Scientist: The target is a GSKIP domain-containing protein from Flustrina: MEDYDLRNECSRIITEIQPHVSSAEVSKTLEYTYSVAHMNLVTKEDIKMCVRLTARGFEIVGDEFDTANKEPTITYELIDQLLSDLSPKYRESFSYLLAQKLQNLQ

The starting binder is a nanobody: QVQLQESGGGLVQAGGSLRLSCAVSGIDVSSFTMYWYRQAPGKQRELVAIITKDKFTFYADSAKGRFTISRDNTKNTVYLQMDNLKPEDTAVYYCNAAKGSREYWGQGTQVTVSS

Co-folded model of the target and the binder:
């Protein structure tokens, strides 16, 4: 069975965004399955949030860790879109790292 | 041309309240994430509050429980209700709008809290 597993996607995303946030970790208490995953994020602005990942994308579900107490009306296709909207320092950090990597590929 | 105009600042006694407004023209705030920042003399500008497009709110620890960010998309305006003000809240307060790489700042409004 080579079916899509959102836990693998969530783990990969957490690793990729670490340089651009203060912390990112899988929620230990909220649903974490092949079809739904939750992560706790702290931006470089020190803003805490809980984000849910489903096949439809990323949704902010809480303003504290391990909390899914809001019904989001916006789903982001990419985590970079969500974090760029809420964290200017994420946007700057990601742009800087991308520029360094392009410079190194020459 | 985009303008963000803050108002509602002033001098207030410790323990008092102020309501800041950010009137916006040239963009539709309903599609933007809106922020309040503040900067005290000699300090770095710091985030105070965020309100997302779907009205989810986030606060810096220094503001939690005392400040409330809100938006009125029909008036293209964002607010910051500040209660139980302290002398350390003295700063210039800035409104900021962001959508992807588009970012706009207001000129700021002075808040001074006397003890």
């Amino acid at each position: 069975m080579e079916d899509y597993d959102l836990r693998n996607e969530c783990s990969r995303i957490i690793t990729e965004i670490q340089p651009h946030v203060s912390s990112a970790e899988v929620s230990k208490t909220l649903e974490y399955t092949y079809s739904v995953a939750h992560m706790n994020l702290v931006t470089k602005e020190d803003i805490k949030m809980c984000v849910r990942l489903t096949a439809r994308g990323f949704e902010i579900v809480g303003d504290e860790f391990d909390t899914a107490n809001k019904e989001p009306t916006i789903t982001y296709e990419l985590i970079d879109q969500l974090l760029s909207d809420l964290s200017p320092k994420y946007r700057e950090s990601f742009s800087y790292l991308l520029a360094q990597k392009l410079q190194n590929l020459q | 041309q985009v303008q963000l105009q803050e108002s509602g600042g002033g001098l207030v006694q410790a323990g008092g309240s102020l309501r800041l407004s950010c009137a916006v023209s040239g963009i539709d705030v309903s599609s933007f994430t809106m922020y309040w920042y503040r900067q005290a003399p000699g300090k770095q500008r710091e985030l105070v509050a965020i309100i997302t497009k779907d009205k989810f709110t986030f606060y810096a620890d220094s503001a939690k429980g005392r400040f409330t960010i809100s938006r009125d998309n029909t008036k293209n305006t964002v607010y910051l209700q500040m209660d139980n003000l302290k002398p350390e809240d003295t700063a210039v307060y800035y409104c900021n709008a962001a959508k992807g790489s588009r970012e706009y700042w207001g000129q700021g409004t002075q808040v001074t809290v006397s003890s």

Where do they meet?

Colleague: Every structure and binding effect here is computed, not measured. Numbering runs sequentially along each chain, not by an antibody scheme. The binder's CDR2 loop lays F58 on a hydrophobic patch of target I47, M49, I60 and L86, with F56 alongside. Binder D54 hydrogen-bonds to the target's T73 backbone, while binder K53 and Y35 engage D85 on a target helix.

Scientist: What do the binder mutations D54N in CDR2 and S101A in CDR3 do?

Colleague: Predicted binding is greatly reduced, with no reliable pose. Binder S101 has no steady contact to lose, so suspicion falls on D54N, whose neutral amide may hold the target backbone less well.

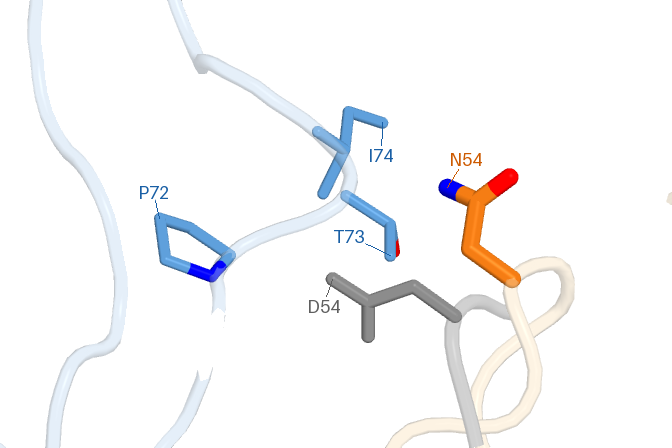
D54N beside target P72, T73 and I74, with the old side chain gray, the new orange and target residues blue. These views use one predicted model apiece and draw its polar contacts as dashes; only those that persist from model to model count as bonds in the text.

Scientist: And D54R with Y59F, both in CDR2?

Colleague: Again predicted binding is sharply reduced, and the mutant cannot be placed. Arginine reverses the charge and cannot accept hydrogen bonds as aspartate does, which probably matters more than altering Y59, a residue that only grazes target I47.

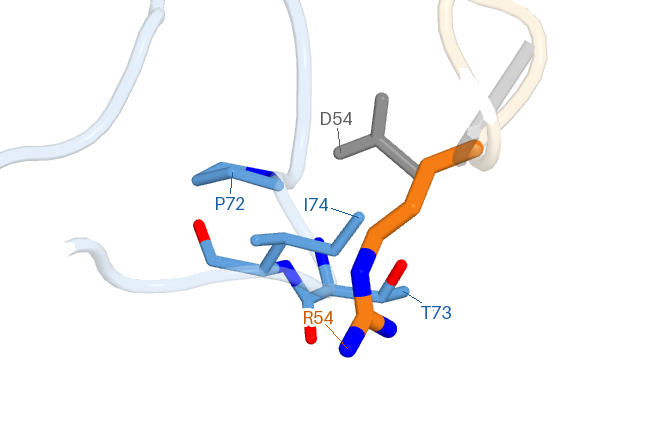
D54R laid onto the parent's pose, near target P72, T73 and I74.

Scientist: What about F56W, F58E and Y59R?

Colleague: They greatly reduce predicted binding, leaving no dependable complex. Burying glutamate in the target's hydrophobic patch could be costly, though the three effects cannot be separated.

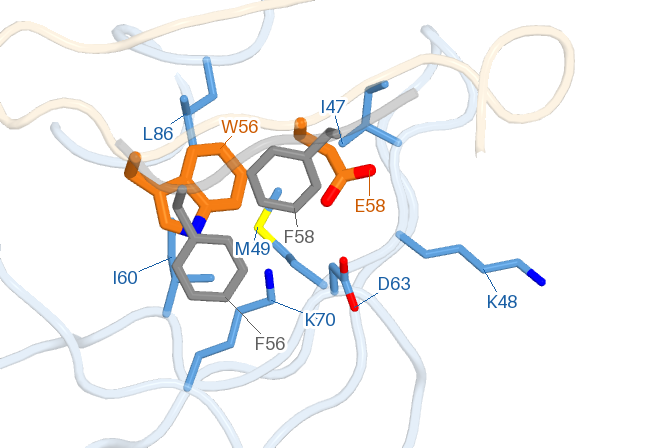
F56W and F58E with target I47, M49, I60 and K70.

Scientist: Suppose we combine T33N in CDR1 with G100E and E103W in CDR3?

Colleague: Predicted binding is reduced, and the pose is uncertain. The original residues merely brush target D85 and R91. The new glutamate might repel that aspartate, but the contacts give no clear explanation.

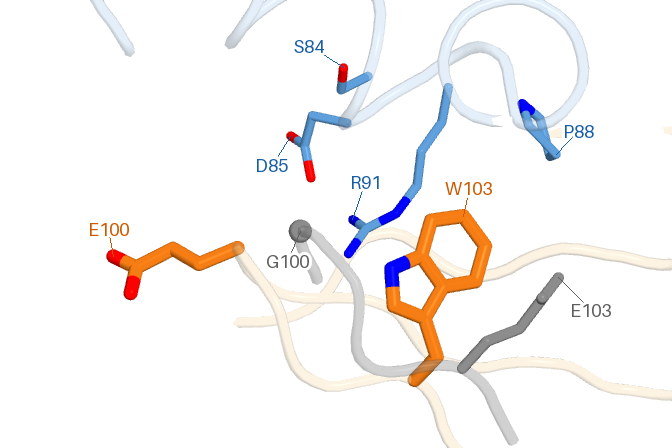
E103W and G100E near target S84, D85, P88 and R91.

Scientist: Back in CDR2, how do I50F, F56Q and T57N fare?

Colleague: The reduction in predicted binding is large, and no convincing pose emerges. Polar glutamine replaces the ring lying against target I60, G62 and K70, while phenylalanine at 50 may crowd target I47 and L86.

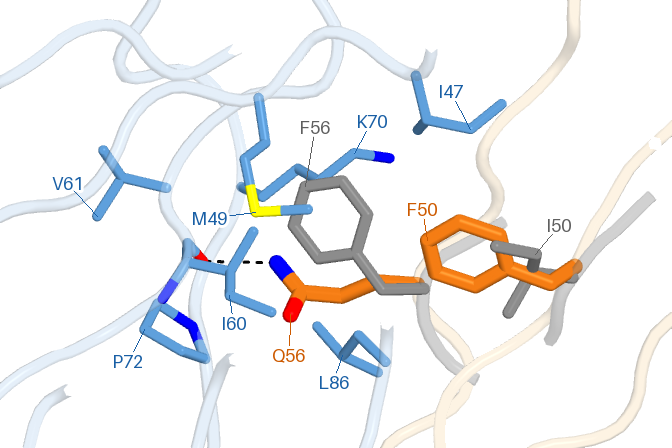
F56Q and I50F with target I47, I60, K70 and L86.

Scientist: What happens with T57L, F58A and G100D?

Colleague: Predicted binding is reduced. Alanine at 58 reaches only target I47, plausibly leaving the patch underfilled. Binder L57 still just skims target D63, D100 finds no steady partner, and K53 loses its salt bridge to target D85.

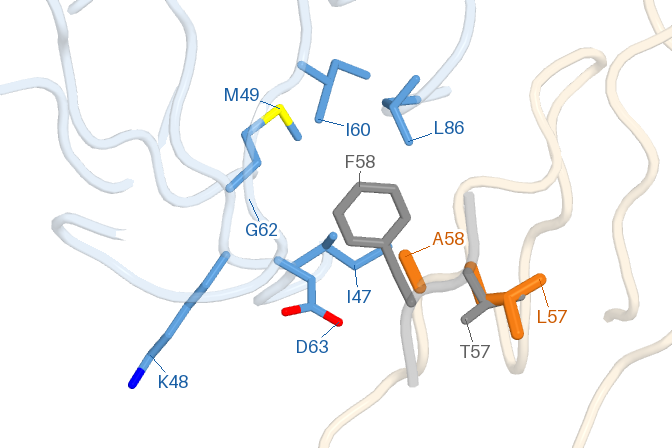
F58A and T57L with target I47, M49, D63 and L86.

Scientist: And T52S, D54V and Y59K?

Colleague: This mutant has much reduced predicted binding and no trustworthy pose. Binder T52 and Y59 make only glancing contact, so the likelier cause is valine's inability to replace the D54 hydrogen bond.

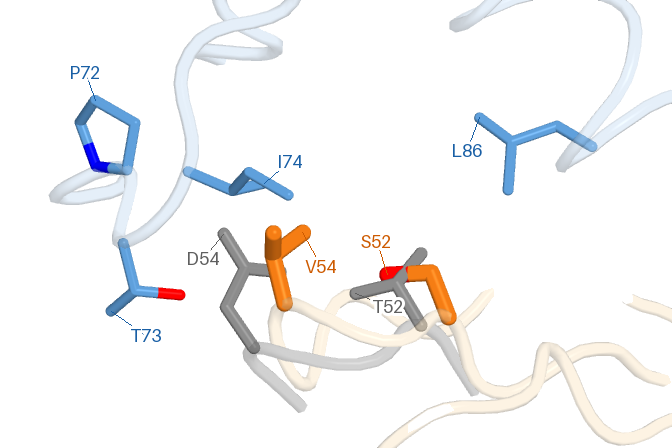
D54V and T52S near target T73, I74 and L86.

Scientist: How about I50V with T57F?

Colleague: Predicted binding is greatly reduced, with no settled placement. Binder I50 hardly meets target I47 and L86, and T57 hardly meets target D63, so the contacts don't explain so large a loss.

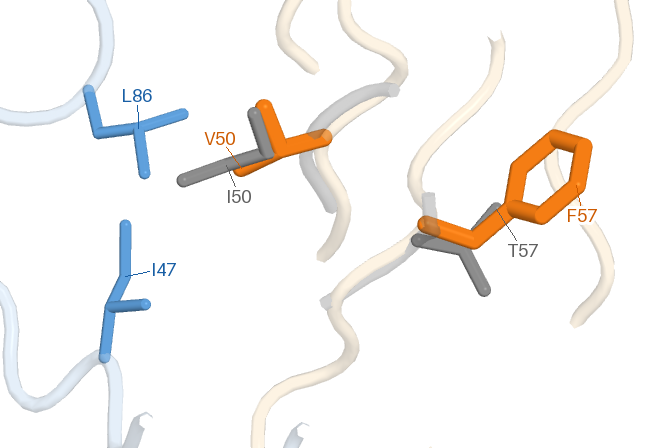
I50V and T57F with target I47 and L86.

Scientist: What do K53R and F58L do?

Colleague: Predicted binding is improved, and this mutant replaces the starting design as the parent. Leucine keeps most of the hydrophobic patch, though not target I60. Arginine stays against target I74 but lacks the salt bridge. Elsewhere, binder T33 hydrogen-bonds to target D85, binder D61 forms a salt bridge with target K48, and binder K64 bonds to the target's D63 backbone. Those gains may outweigh the losses, but neither mutation can be credited alone.

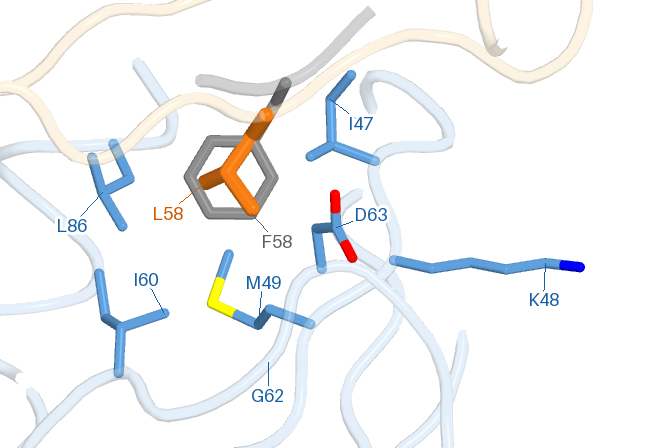
F58L among target I47, M49, I60 and L86.

Scientist: From that parent, what about T33V alone?

Colleague: Predicted binding is essentially unchanged. Similarly sized valine trades the hydrogen bond to target D85 for packing against it, suggesting that bond is dispensable. The parent keeps threonine.

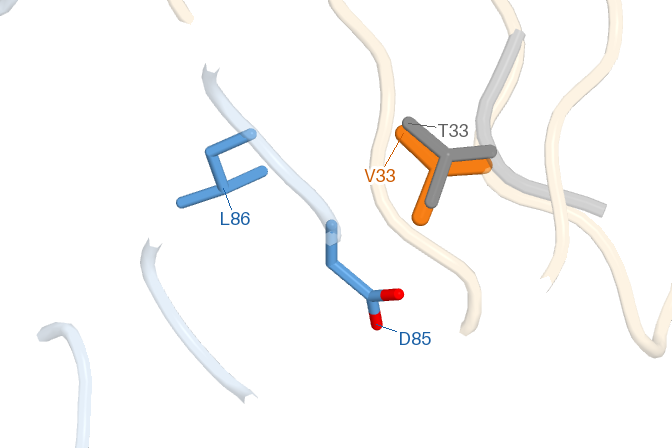
T33V beside target D85 and L86.

Scientist: And F56W alone?

Colleague: It reduces predicted binding. Tryptophan adds a hydrogen bond to the target's I60 backbone and touches target D63, but binder D61 and K64 lose their polar links. Perhaps the larger ring displaces that edge of the interface.

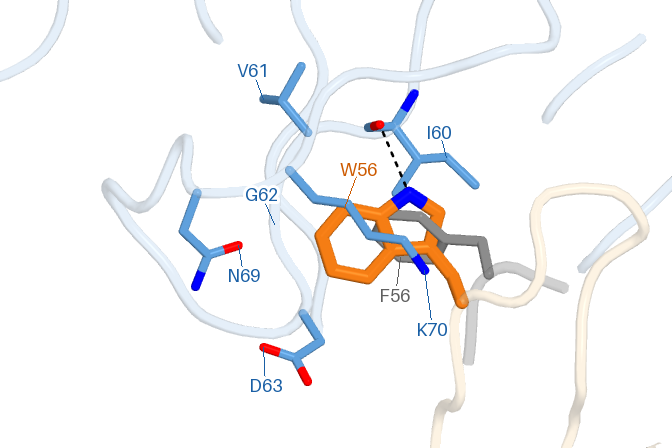
F56W with target I60, G62, D63 and K70.

Scientist: What comes of D54V with L58Y?

Colleague: A large reduction in predicted binding, without a reliable pose. The parent's D54 hydrogen-bonds to target T73 and I74, which valine's side chain cannot do. Tyrosine may add trouble by bringing a hydroxyl into the hydrophobic patch.

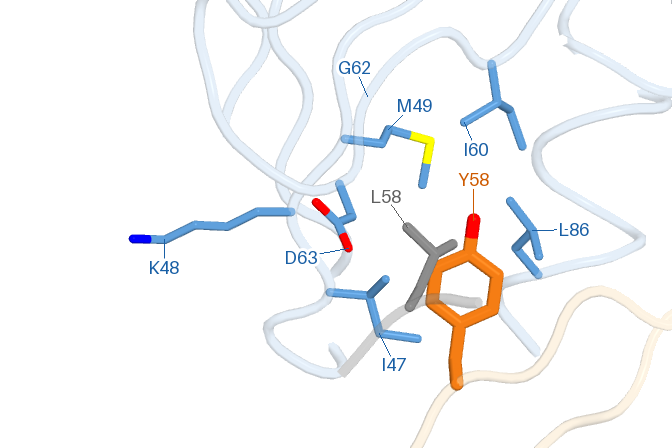
L58Y among target I47, M49, I60 and L86.

Scientist: And T33I, D54N and L58F?

Colleague: Predicted binding is steeply reduced, and the complex is ill defined. Position 33 tolerates valine, and the starting design accommodates F58, so losing aspartate is again the leading suspect.

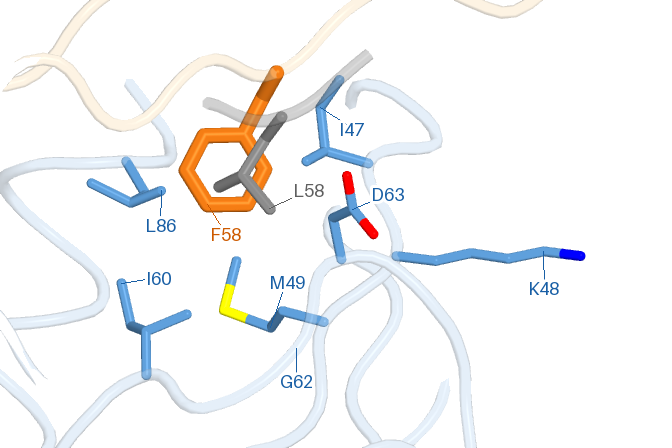
L58F beside target I47, M49, I60 and L86.

Scientist: What does F56I do?

Colleague: Predicted binding is greatly improved, making this the parent. Isoleucine keeps target I60 and K70, gives up target V61 and G62, and reaches target P72. This lone mutation earns the credit, and a compact, branched side chain seems to fit between the target's strand and loop better than a flat ring.

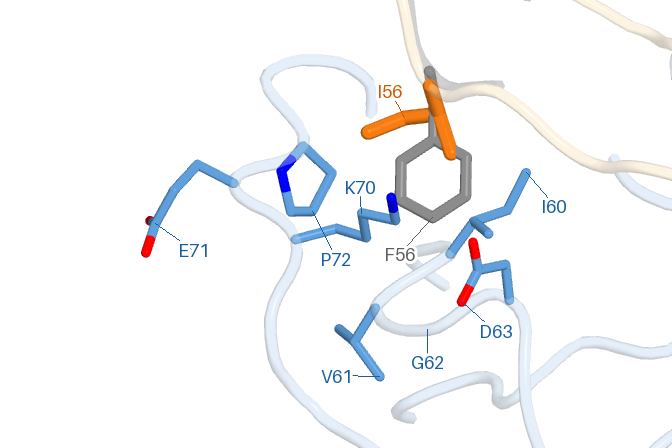
F56I with target I60, G62, K70 and P72.

Scientist: How do D54V, T57K and Y59E fare on it?

Colleague: They greatly reduce predicted binding, and no clear pose remains. Valine forfeits the bonds to the target's T73 and I74 backbone, a likely cause, and the new lysine might repel target K70.

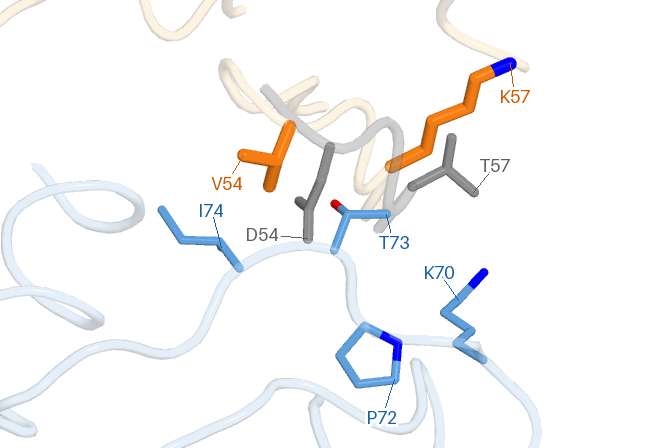
D54V and T57K near target K70, T73 and I74.

Scientist: What about Y35H, L58F and S101Y, one in each CDR?

Colleague: Predicted binding is improved, and all three join the parent. Histidine retains the bond to the target's D85 backbone and adds contact with target L86. Phenylalanine extends to target I60 and L86. Tyrosine, where serine had no steady partner, hydrogen-bonds to target D80 and rests against target S84 and R91. Some of the parent's contacts go, including the binder's K64 bond and an R53 salt bridge to target D85. Broader coverage plausibly compensates, though each mutation's share is unknown.

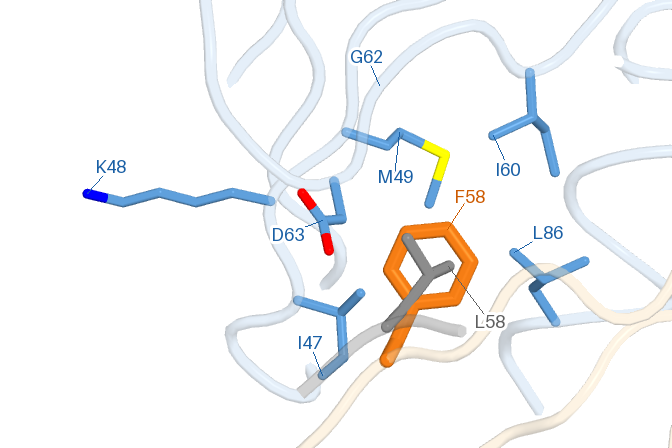
L58F with target I47, M49, I60, D63 and L86.

Scientist: And D54F by itself?

Colleague: Predicted binding is greatly reduced. The ring still touches target I74, but both backbone hydrogen bonds vanish, and binder T33, R53 and I56 each lose a contact. This isolates position 54, where packing apparently cannot replace aspartate's bonds.

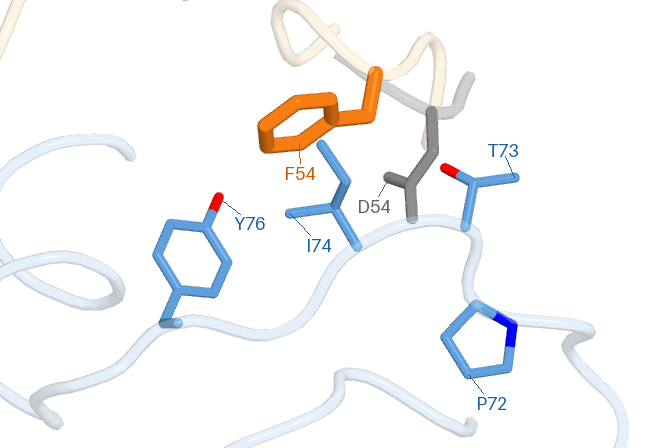
D54F beside target P72, T73, I74 and Y76.

Scientist: What happens with I50T and I56L?

Colleague: Together they sharply reduce predicted binding. Leucine keeps target I60 and K70 but misses target P72, while polar threonine loses a faint contact with target I47. Shape at 56, hydrophobicity at 50, or both could be responsible.

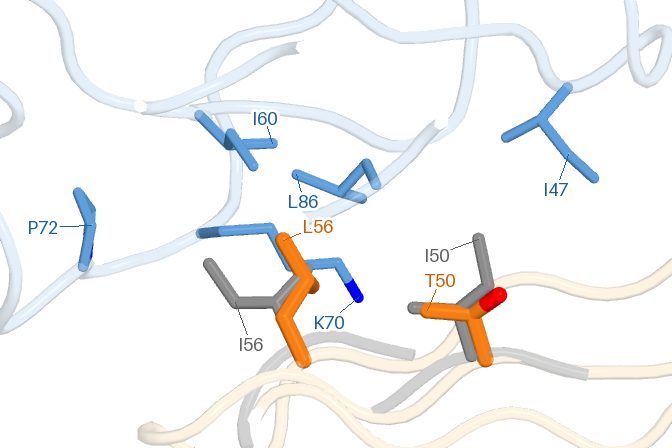
I56L and I50T with target I47, I60, K70 and P72.

Scientist: And F58V?

Colleague: Predicted binding is reduced. Valine retains target I47 and D63 but seems too short for target M49, I60 and L86. Binder K64 gains a salt bridge to target E64, while binder Y101 loses its bond to target D80.

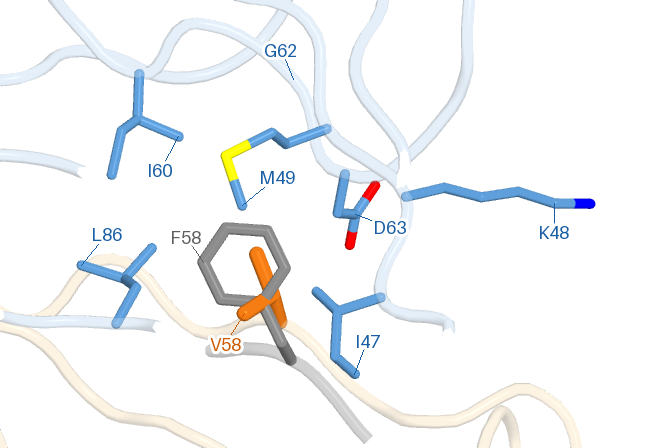
F58V among target I47, M49, I60, D63 and L86.

Scientist: Which design comes out best overall?

Colleague: The one carrying Y35H, K53R, F56I and S101Y, with F58 restored. Its modelled interface is confident, and its predicted binding is greatly improved over the start: QVQLQESGGGLVQAGGSLRLSCAVSGIDVSSFTMHWYRQAPGKQRELVAIITRDKITFYADSAKGRFTISRDNTKNTVYLQMDNLKPEDTAVYYCNAAKGYREYWGQGTQVTVSS

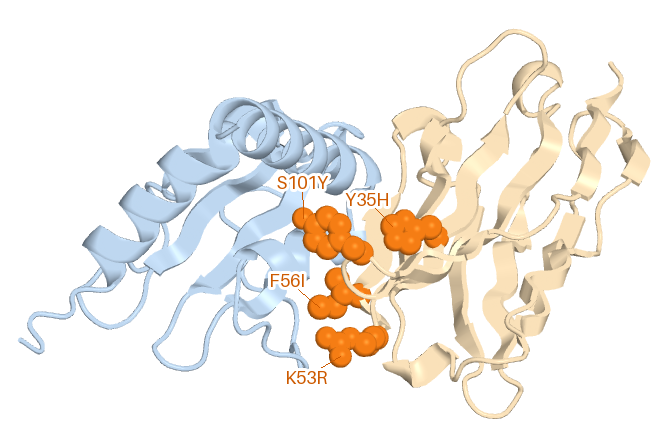
The final complex, with the target pale blue, the binder pale orange and side chains that differ from the start as orange spheres.

Scientist: So what does this target want from a binder?

Colleague: The predictions favor three CDR2 anchors: aspartate at 54 to bond with the target's T73 and I74 backbone, isoleucine at 56 against target I60, K70 and P72, and phenylalanine or leucine at 58 to cover the hydrophobic patch. They also favor a combination in which binder H35 and Y101 engage the target helix around D80 and D85, while position 33 accepts threonine or valine.

They disfavor every tested replacement of binder D54, tryptophan at 56, and mutants with small or charged residues at 58. Keeping binder I50 also looks prudent, although it is only ever changed alongside other residues.